# Mutating a minibinder against a Dothideomycetes CID domain-containing protein

The target is a CID domain-containing protein from Dothideomycetes.

Target sequence: MAFTEDSLKAKLSSLNETQEAISTVGQWILFHRRHAERIAQVWIQRMRESTPSKKLVLIYLANEITQTSKMRKKEEFLRAFEPILADATQIAYKGSPADTQNKIRRVVEVWRQRNIFNPAVQQEVREEA

Starting binder: DDDLEEIEFLYDQAIKFFRRARRNGSPEPLRAFIQHYQMAKDFLESSEEFLEEDPDDEEAKRNIRFLRRMIRDLRARLRRFR

Predicted starting complex, target first:
Amino acid sequence: MAFTEDSLKAKLSSLNETQEAISTVGQWILFHRRHAERIAQVWIQRMRESTPSKKLVLIYLANEITQTSKMRKKEEFLRAFEPILADATQIAYKGSPADTQNKIRRVVEVWRQRNIFNPAVQQEVREEA
Amino acid sequence: DDDLEEIEFLYDQAIKFFRRARRNGSPEPLRAFIQHYQMAKDFLESSEEFLEEDPDDEEAKRNIRFLRRMIRDLRARLRRFR
């Protein structure tokens, strides 16, 4: 299936917390970087609609996509996620139990330590977690 | 070039899971191999669409040639798995 929003939505719906699932969906997404803005918008809409445990899985997916993009020096997903990441972090954090909140904070700290996003975005994201 | 690196990584991972599936009787490595095989077919379809949109897309042409060979190899491995 070539890229469509429906194919992306199906992959997000089947996604679970295992490294295998996150890596597999992440690879598919990364190949379609010319659609990065559309992908980010579907992702944050799914974030709004999901249970707290699924929100964490979506955070892990964004982490996989953006860290890999940074390592490969590809800006498309970094640019697409930067404008929405603080809102997405707030959404995931606010409705989650303490253990999940701790995991979100750990991901946010990794983003800061590895300079994944520009400093202003990273400060906004830290404030929401 | 950059797409081809991603395709080559997918191929390496597929071969890794294939080898694990042969050594290990558990079903998870075989499922992972099949998922990577399906992803290669998805990438081929996307690359063919890119070429339809721009017939002069030389990167798409190169990716299609590689993906067709890769898919043929992965299909042959799956058929021989038993």

Nothing here was measured, as all structures and outcomes are computed predictions.

## 1. D2W/I7L/Q35K/D42V

Binder D2 paired with target K74, I7 touched target F31, and Q35 grazed target T24. Binder D42 formed hydrogen bonds with the target's M1 backbone and W28, plus a salt bridge with its K11.

Predicted binding was reduced, so the starting design remained the baseline. The binder shifted, with W2 and L7 against target F31 and K35 against T24. V42 touched only target M1, and its lost polar bonds may have contributed.

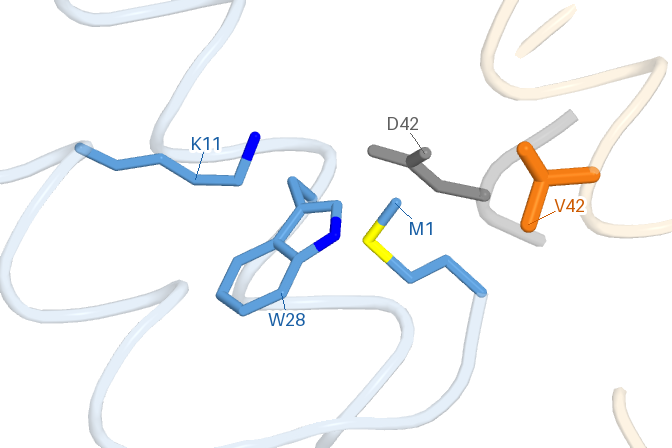
D42V near target M1, K11 and W28, with the old side chain gray, the new one orange and target residues blue. Dashes in these pictures mark polar contacts in a single prediction; the text counts only contacts that most of the models share.

## 2. D42A/F43Y/E45D

All three sites lay in binder helix 2. D42 bonded to target M1, K11 and W28, F43 rested against target W28, F31 and H32, and E45 bonded to the target's A2 backbone.

The mutant was predicted to be strongly deleterious and could not be placed reliably. Alanine cannot replace aspartate's polar bonds, and tyrosine's hydroxyl may fit the aromatic patch poorly, but neither was tested alone.

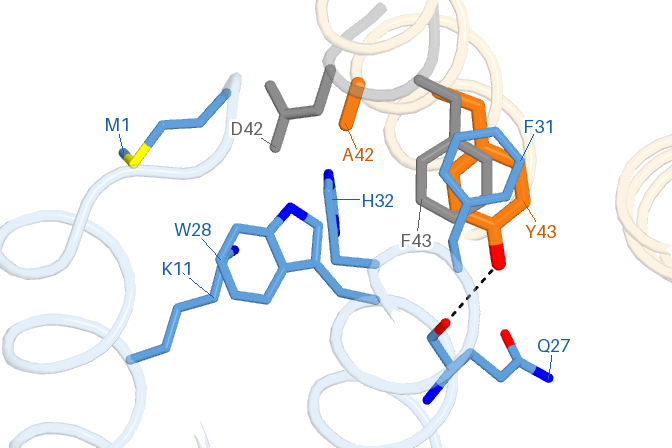
F43Y and D42A with target M1, K11, Q27, W28, F31 and H32.

## 3. E5P

Binder E5, early in helix 1, had no consistent target contact.

Predicted binding improved, making this the baseline. P5 made no consistent contact either, and binder D42 lost its salt bridge to target K11, so contacts do not explain the gain. Proline is often tolerated in a helix's first turn and might steady it.

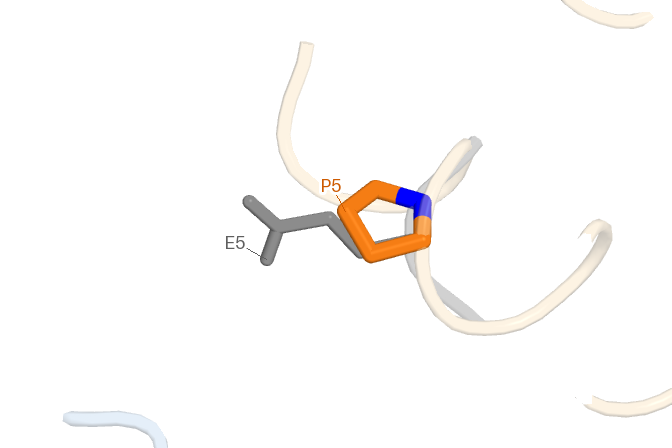
E5P, with no target residue close enough to draw.

## 4. F9S/E45D/E49L

Binder F9, in helix 1, brushed target Q27. In helix 2, E45 bonded to the target's A2 backbone, and E49 just reached A2.

The modelled interface improved, and all three mutations were kept. S9 had no regular contact, D45 bonded to the target's M1 backbone, and L49 settled against A2. Binder D1 also paired with target K74. Leucine plausibly covers alanine's methyl group better than glutamate does.

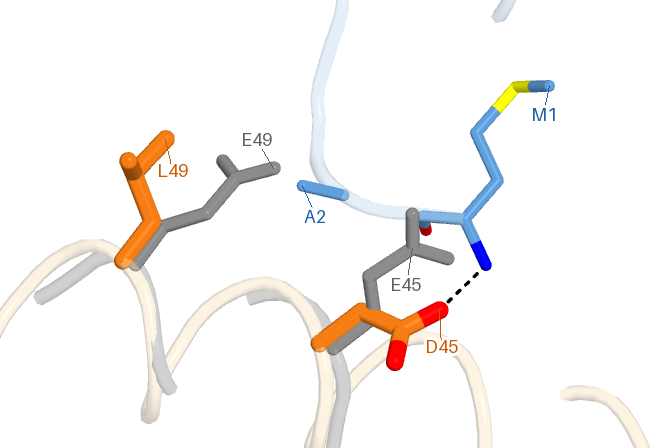
E45D and E49L beside target M1 and A2.

## 5. F17Y/H36Y/S46T

Binder F17 and H36 had no lasting target contacts, while S46 in helix 2 hydrogen-bonded to the target's F3 backbone and H32.

These mutations were predicted to impair binding severely, leaving no dependable pose. Threonine's extra methyl might crowd the serine site, though either tyrosine could also be responsible.

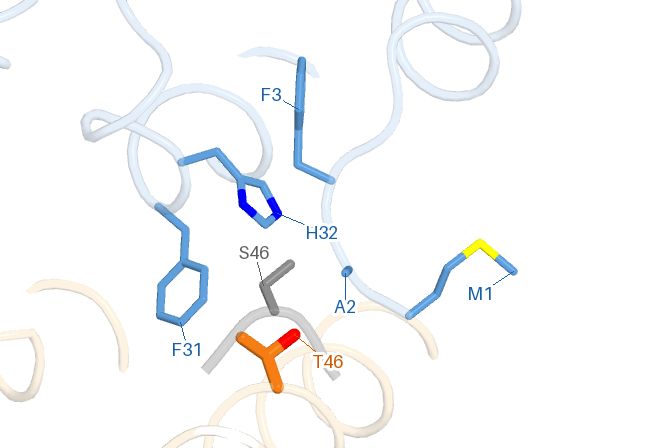
S46T among target M1, A2, F3, F31 and H32.

## 6. D3Y/Q35M/K41R/D57E

Binder D3 touched target F31 and paired with R33, while loop residue D57 paired with target R34. Binder K41 skimmed target M1, and Q35 had no stable partner.

The modelled interface deteriorated sharply. Y3 lay against target F31 and R33, and M35 reached T24, but R41 and E57 held nothing. The binder shifted, and its D42 and F43 lost their hold on target W28. The new contacts probably could not repay those losses and the missing salt bridges.

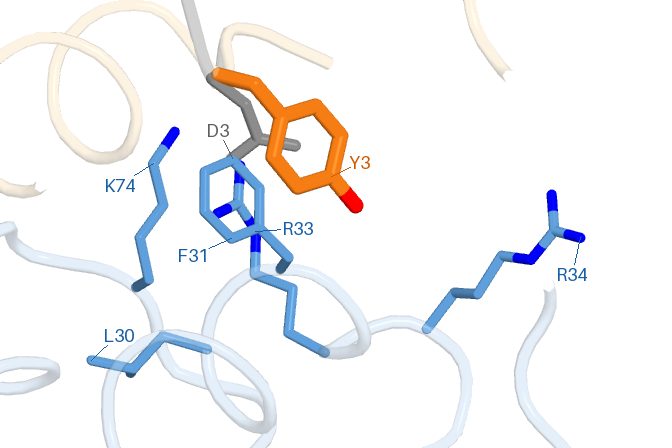
D3Y near target L30, F31, R33, R34 and K74.

## 7. D42V

In the baseline, binder D42 hydrogen-bonded to the target's M1 backbone and W28.

This single mutation was predicted to be highly deleterious. V42 touched only target M1, and neighboring binder F43 lost target W28 and H32. Valine cannot accept a hydrogen bond from the tryptophan ring and is a poorer helix former than many hydrophobic residues, so it may have loosened this whole stretch.

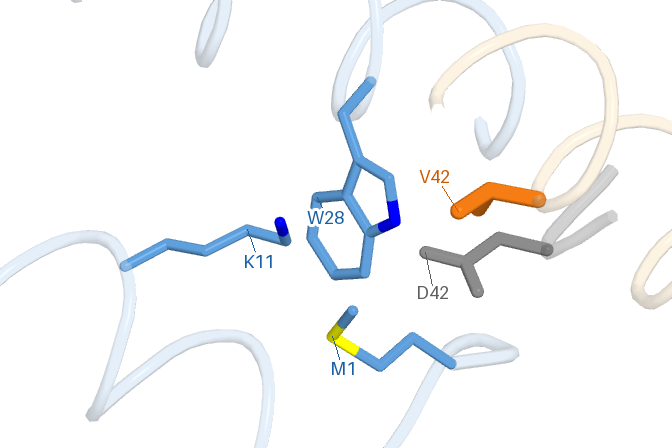
D42V with target M1, K11 and W28.

## 8. L10R/D42A/L49D

Binder L10 lightly touched target Q27, D42 bonded to target M1 and W28, and L49 covered target A2.

Predicted binding fell steeply, and no trustworthy complex emerged. Removing the carboxylate at 42 is a likely contributor, although both leucines also became charged.

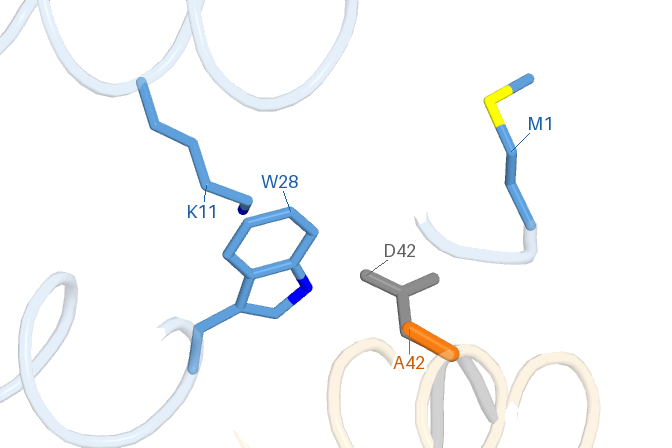
D42A, overlaid on the baseline pose, near target M1, K11 and W28.

## 9. M39Q/F43L/E59Y

Binder M39 lay across target T24, Q27 and W28, and F43 met target W28, F31 and H32. In helix 3, E59 grazed target R33 and R34.

The mutant was predicted to impair binding greatly, and its placement was uncertain. A polar glutamine and a smaller leucine may together have weakened the nonpolar cover over target W28.

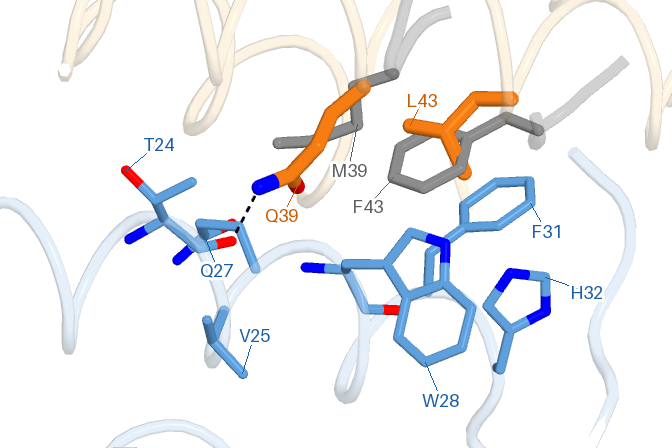
M39Q and F43L facing target T24, V25, Q27, W28, F31 and H32.

## 10. F50M

Binder F50, late in helix 2, leaned on target R34.

Predicted binding was essentially unchanged, and the baseline stayed. M50 kept that contact, suggesting that it does not require a ring. Binder E53 gained a salt bridge to target R34, while binder D57 and D1 lost theirs to target R34 and K74.

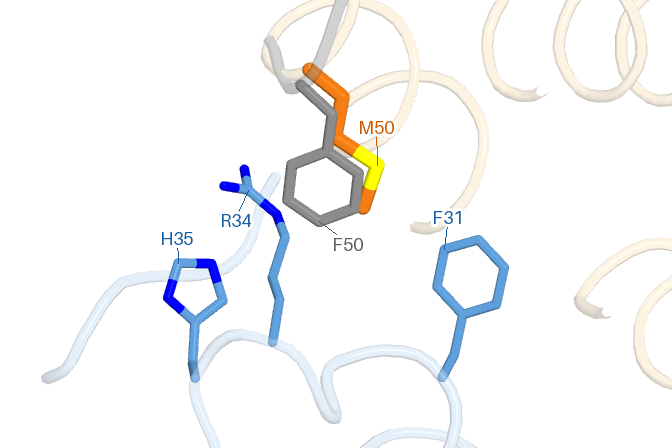
F50M beside target F31, R34 and H35.

## 11. F43Y/F50Y/E59Y

Binder F43 sat against target W28, F31 and H32, F50 touched target R34, and E59 lay at the edge of target R33 and R34.

Predicted binding was drastically reduced, with no convincing pose. F43Y and E59Y had each appeared in an earlier mutant that lost its pose, making both suspects without isolating either.

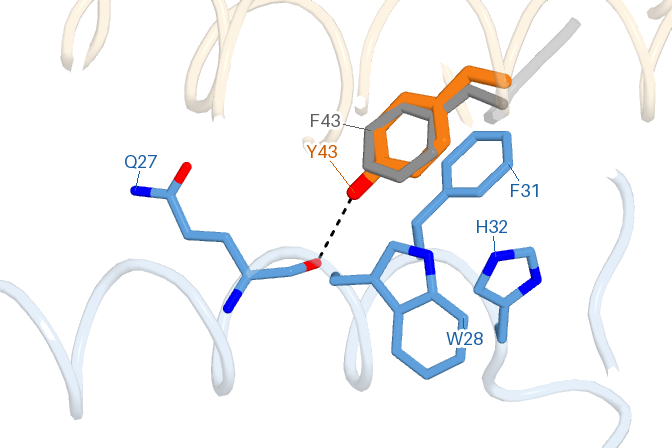
F43Y with target Q27, W28, F31 and H32.

## 12. E6D/D42Y/F50I

Binder E6 paired with target R72, D42 bonded to target M1 and W28, and F50 rested on target R34.

The modelled interface deteriorated markedly. Yet D6 and I50 kept their partners, and Y42 hydrogen-bonded to target W28 and H32. Binder D3 and I7 both lost target F31, so a bond to W28 apparently cannot guarantee a good fit elsewhere.

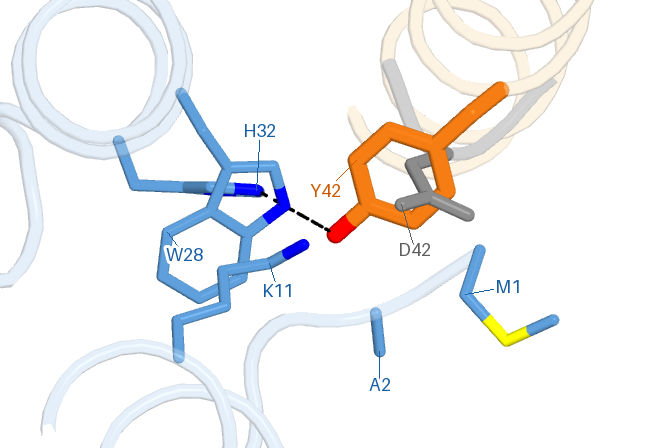
D42Y near target M1, A2, K11, W28 and H32.

## 13. D2Y/D3W/E6Y/L10H

Near the binder's N-terminus, D3 touched target F31 and paired with R33, and E6 paired with target R72. Binder D2 and L10 brushed target K74 and Q27, respectively.

The combination was predicted to be severely deleterious and gave no reliable binding geometry. Replacing three acids with bulky aromatics probably spoiled the charge match with this basic surface.

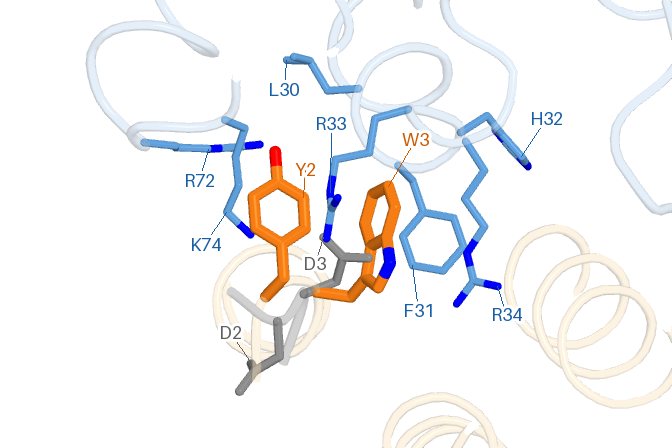
D3W and D2Y, overlaid on the baseline pose, with target L30, F31, H32, R33, R34, R72 and K74.

## 14. E28K/D42E/F50Y

In helix 2, binder E28 had no persistent contact, D42 bonded to target M1 and W28, and F50 touched target R34.

The mutant was predicted to improve binding and became the baseline. E42 kept the bond to target W28 and traded M1 for a salt bridge to K11. Y50 retained target R34 and hydrogen-bonded to H35, while K28 had no regular partner. Glutamate's reach and tyrosine's hydroxyl may both have helped.

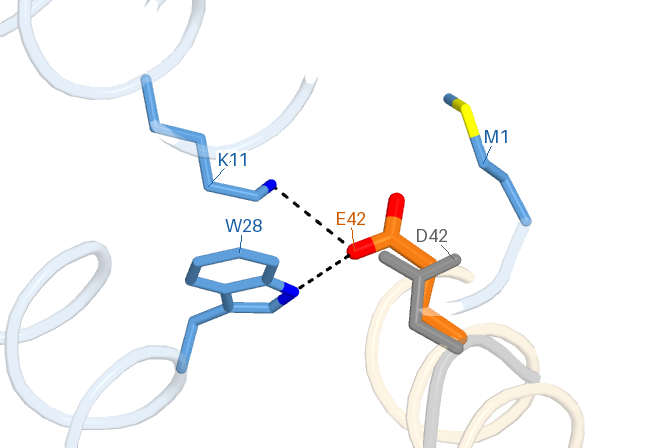
D42E with target M1, K11 and W28.

## 15. F17Y/A32L/M39I/N63D

Binder F17 and A32 made no sustained contacts. M39 spanned target T24, Q27 and W28, and N63 in helix 3 skimmed target F31.

These mutations were predicted to be beneficial and were carried forward. L32 met target E20, Y17 brushed it, I39 touched only W28, and D63 still skimmed F31. Binder P5 gained target R72, and E6 gained L30 and F31, so a better-seated helix 1 may explain the result.

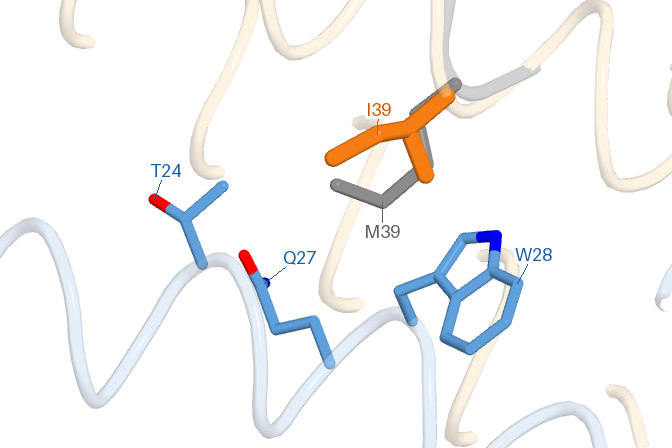
M39I facing target T24, Q27 and W28.

## 16. Q35N/L49G/E59Q/A60G

Binder Q35 touched target T24, L49 covered target A2, E59 paired with target R33, and A60 grazed target R34.

The modelled interface deteriorated. N35 scarcely reached target T24, and the other three lost their contacts. Binder D45 and S46 also lost links to target A2 and F3. The glycines may have loosened their helices, on top of the lost charge pair.

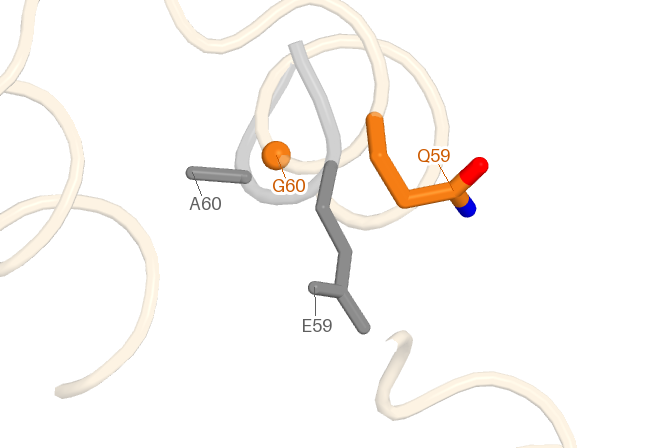
E59Q and A60G, with the old binder overlaid on the new pose and no target residue close enough to draw.

## 17. P5G/S9G/L32P

Binder P5 rested on target R72, S9 hydrogen-bonded to target Q27, and L32 touched target E20.

Predicted binding dropped substantially. The glycines only brushed their partners, P32 lost its contact, and binder D3 and E6 left target F31. Glycines in helix 1 and a proline within helix 2 probably destabilized both.

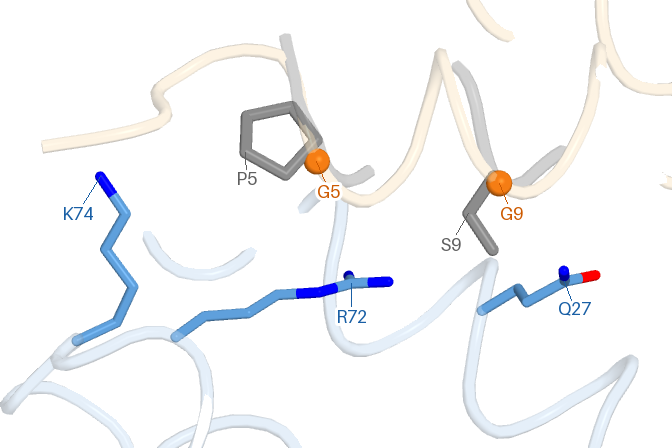
S9G and P5G near target Q27, R72 and K74.

## 18. L10F/Q13L/I39V/D63E

Binder I39 lay against target W28. L10 and Q13 grazed target Q27, and D63 grazed target F31.

The mutant was predicted to impair binding heavily. All four new residues made only glancing contacts, and binder D3 lost target F31 and R33. Valine may be too short to cover target W28, though it was not tested alone.

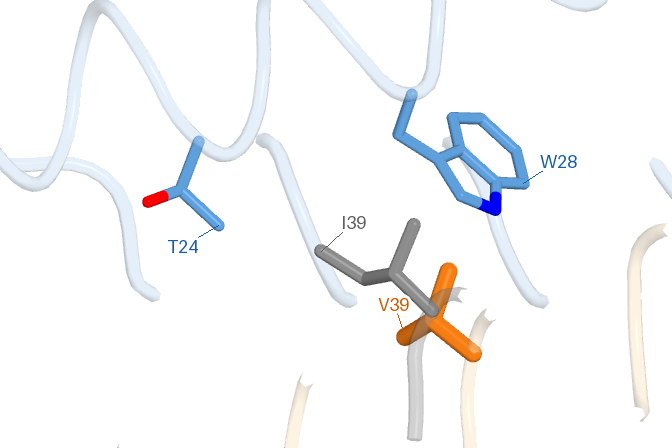
I39V beside target T24 and W28.

## 19. P5D/E42D/S46M

Binder P5 touched target R72, and E42 bonded to target K11 and W28. S46 touched target A2 and bonded to the F3 backbone and H32.

Predicted binding was greatly reduced, with no credible placement. Aspartate had served at 42 before, which points more toward the bulky methionine replacing serine, or toward P5D.

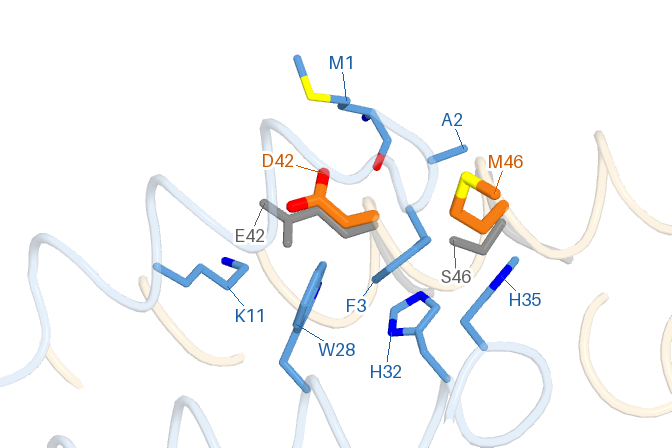
S46M and E42D, overlaid on the baseline pose, with target M1, A2, F3, K11, W28, H32 and H35.

## What the predictions favor

Mutant 15 was the best design, with a confidently modelled interface and far better predicted binding than the start. It carried E5P/F9S/F17Y/E28K/A32L/M39I/D42E/E45D/E49L/F50Y/N63D.

Final binder: DDDLPEIESLYDQAIKYFRRARRNGSPKPLRLFIQHYQIAKEFLDSSELYLEEDPDDEEAKRDIRFLRRMIRDLRARLRRFR

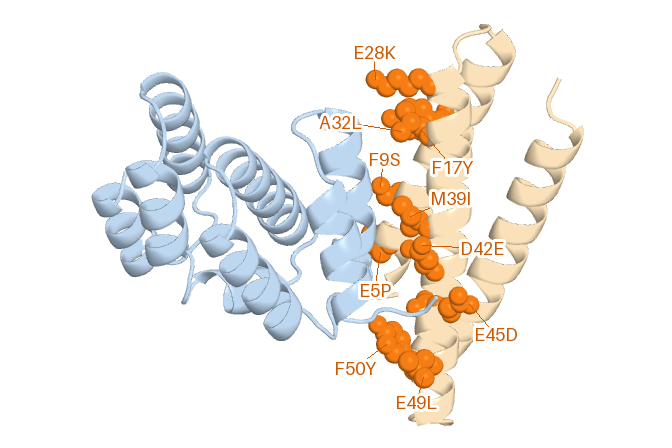
The final complex, with the target pale blue, the binder pale orange and mutated side chains as orange spheres.

The predictions favor a helix 2 built around target W28, F31 and H32. It carries phenylalanine at binder position 43, isoleucine or methionine at 39, and a carboxylate at 42, where glutamate reached both target W28 and K11. Serine at 46 bonds to target F3 and H32, while binder D45 and L49 cover the target's N-terminus. Position 50 is more tolerant, with tyrosine adding a bond to target H35.

Around that core, the models favor acids at binder 3, 6, 57 and 59 facing target R33, R34, R72 and K74, with binder I7 against target F31 and proline at 5. In the final model, binder K28 also paired with target E20.

They disfavor valine at 42 most directly. With less certainty, since the mutations came in groups, they argue against alanine or tyrosine at 42, replacing F43, enlarging S46, swapping the N-terminal acids for aromatics, and putting glycine or proline in the middle of a helix.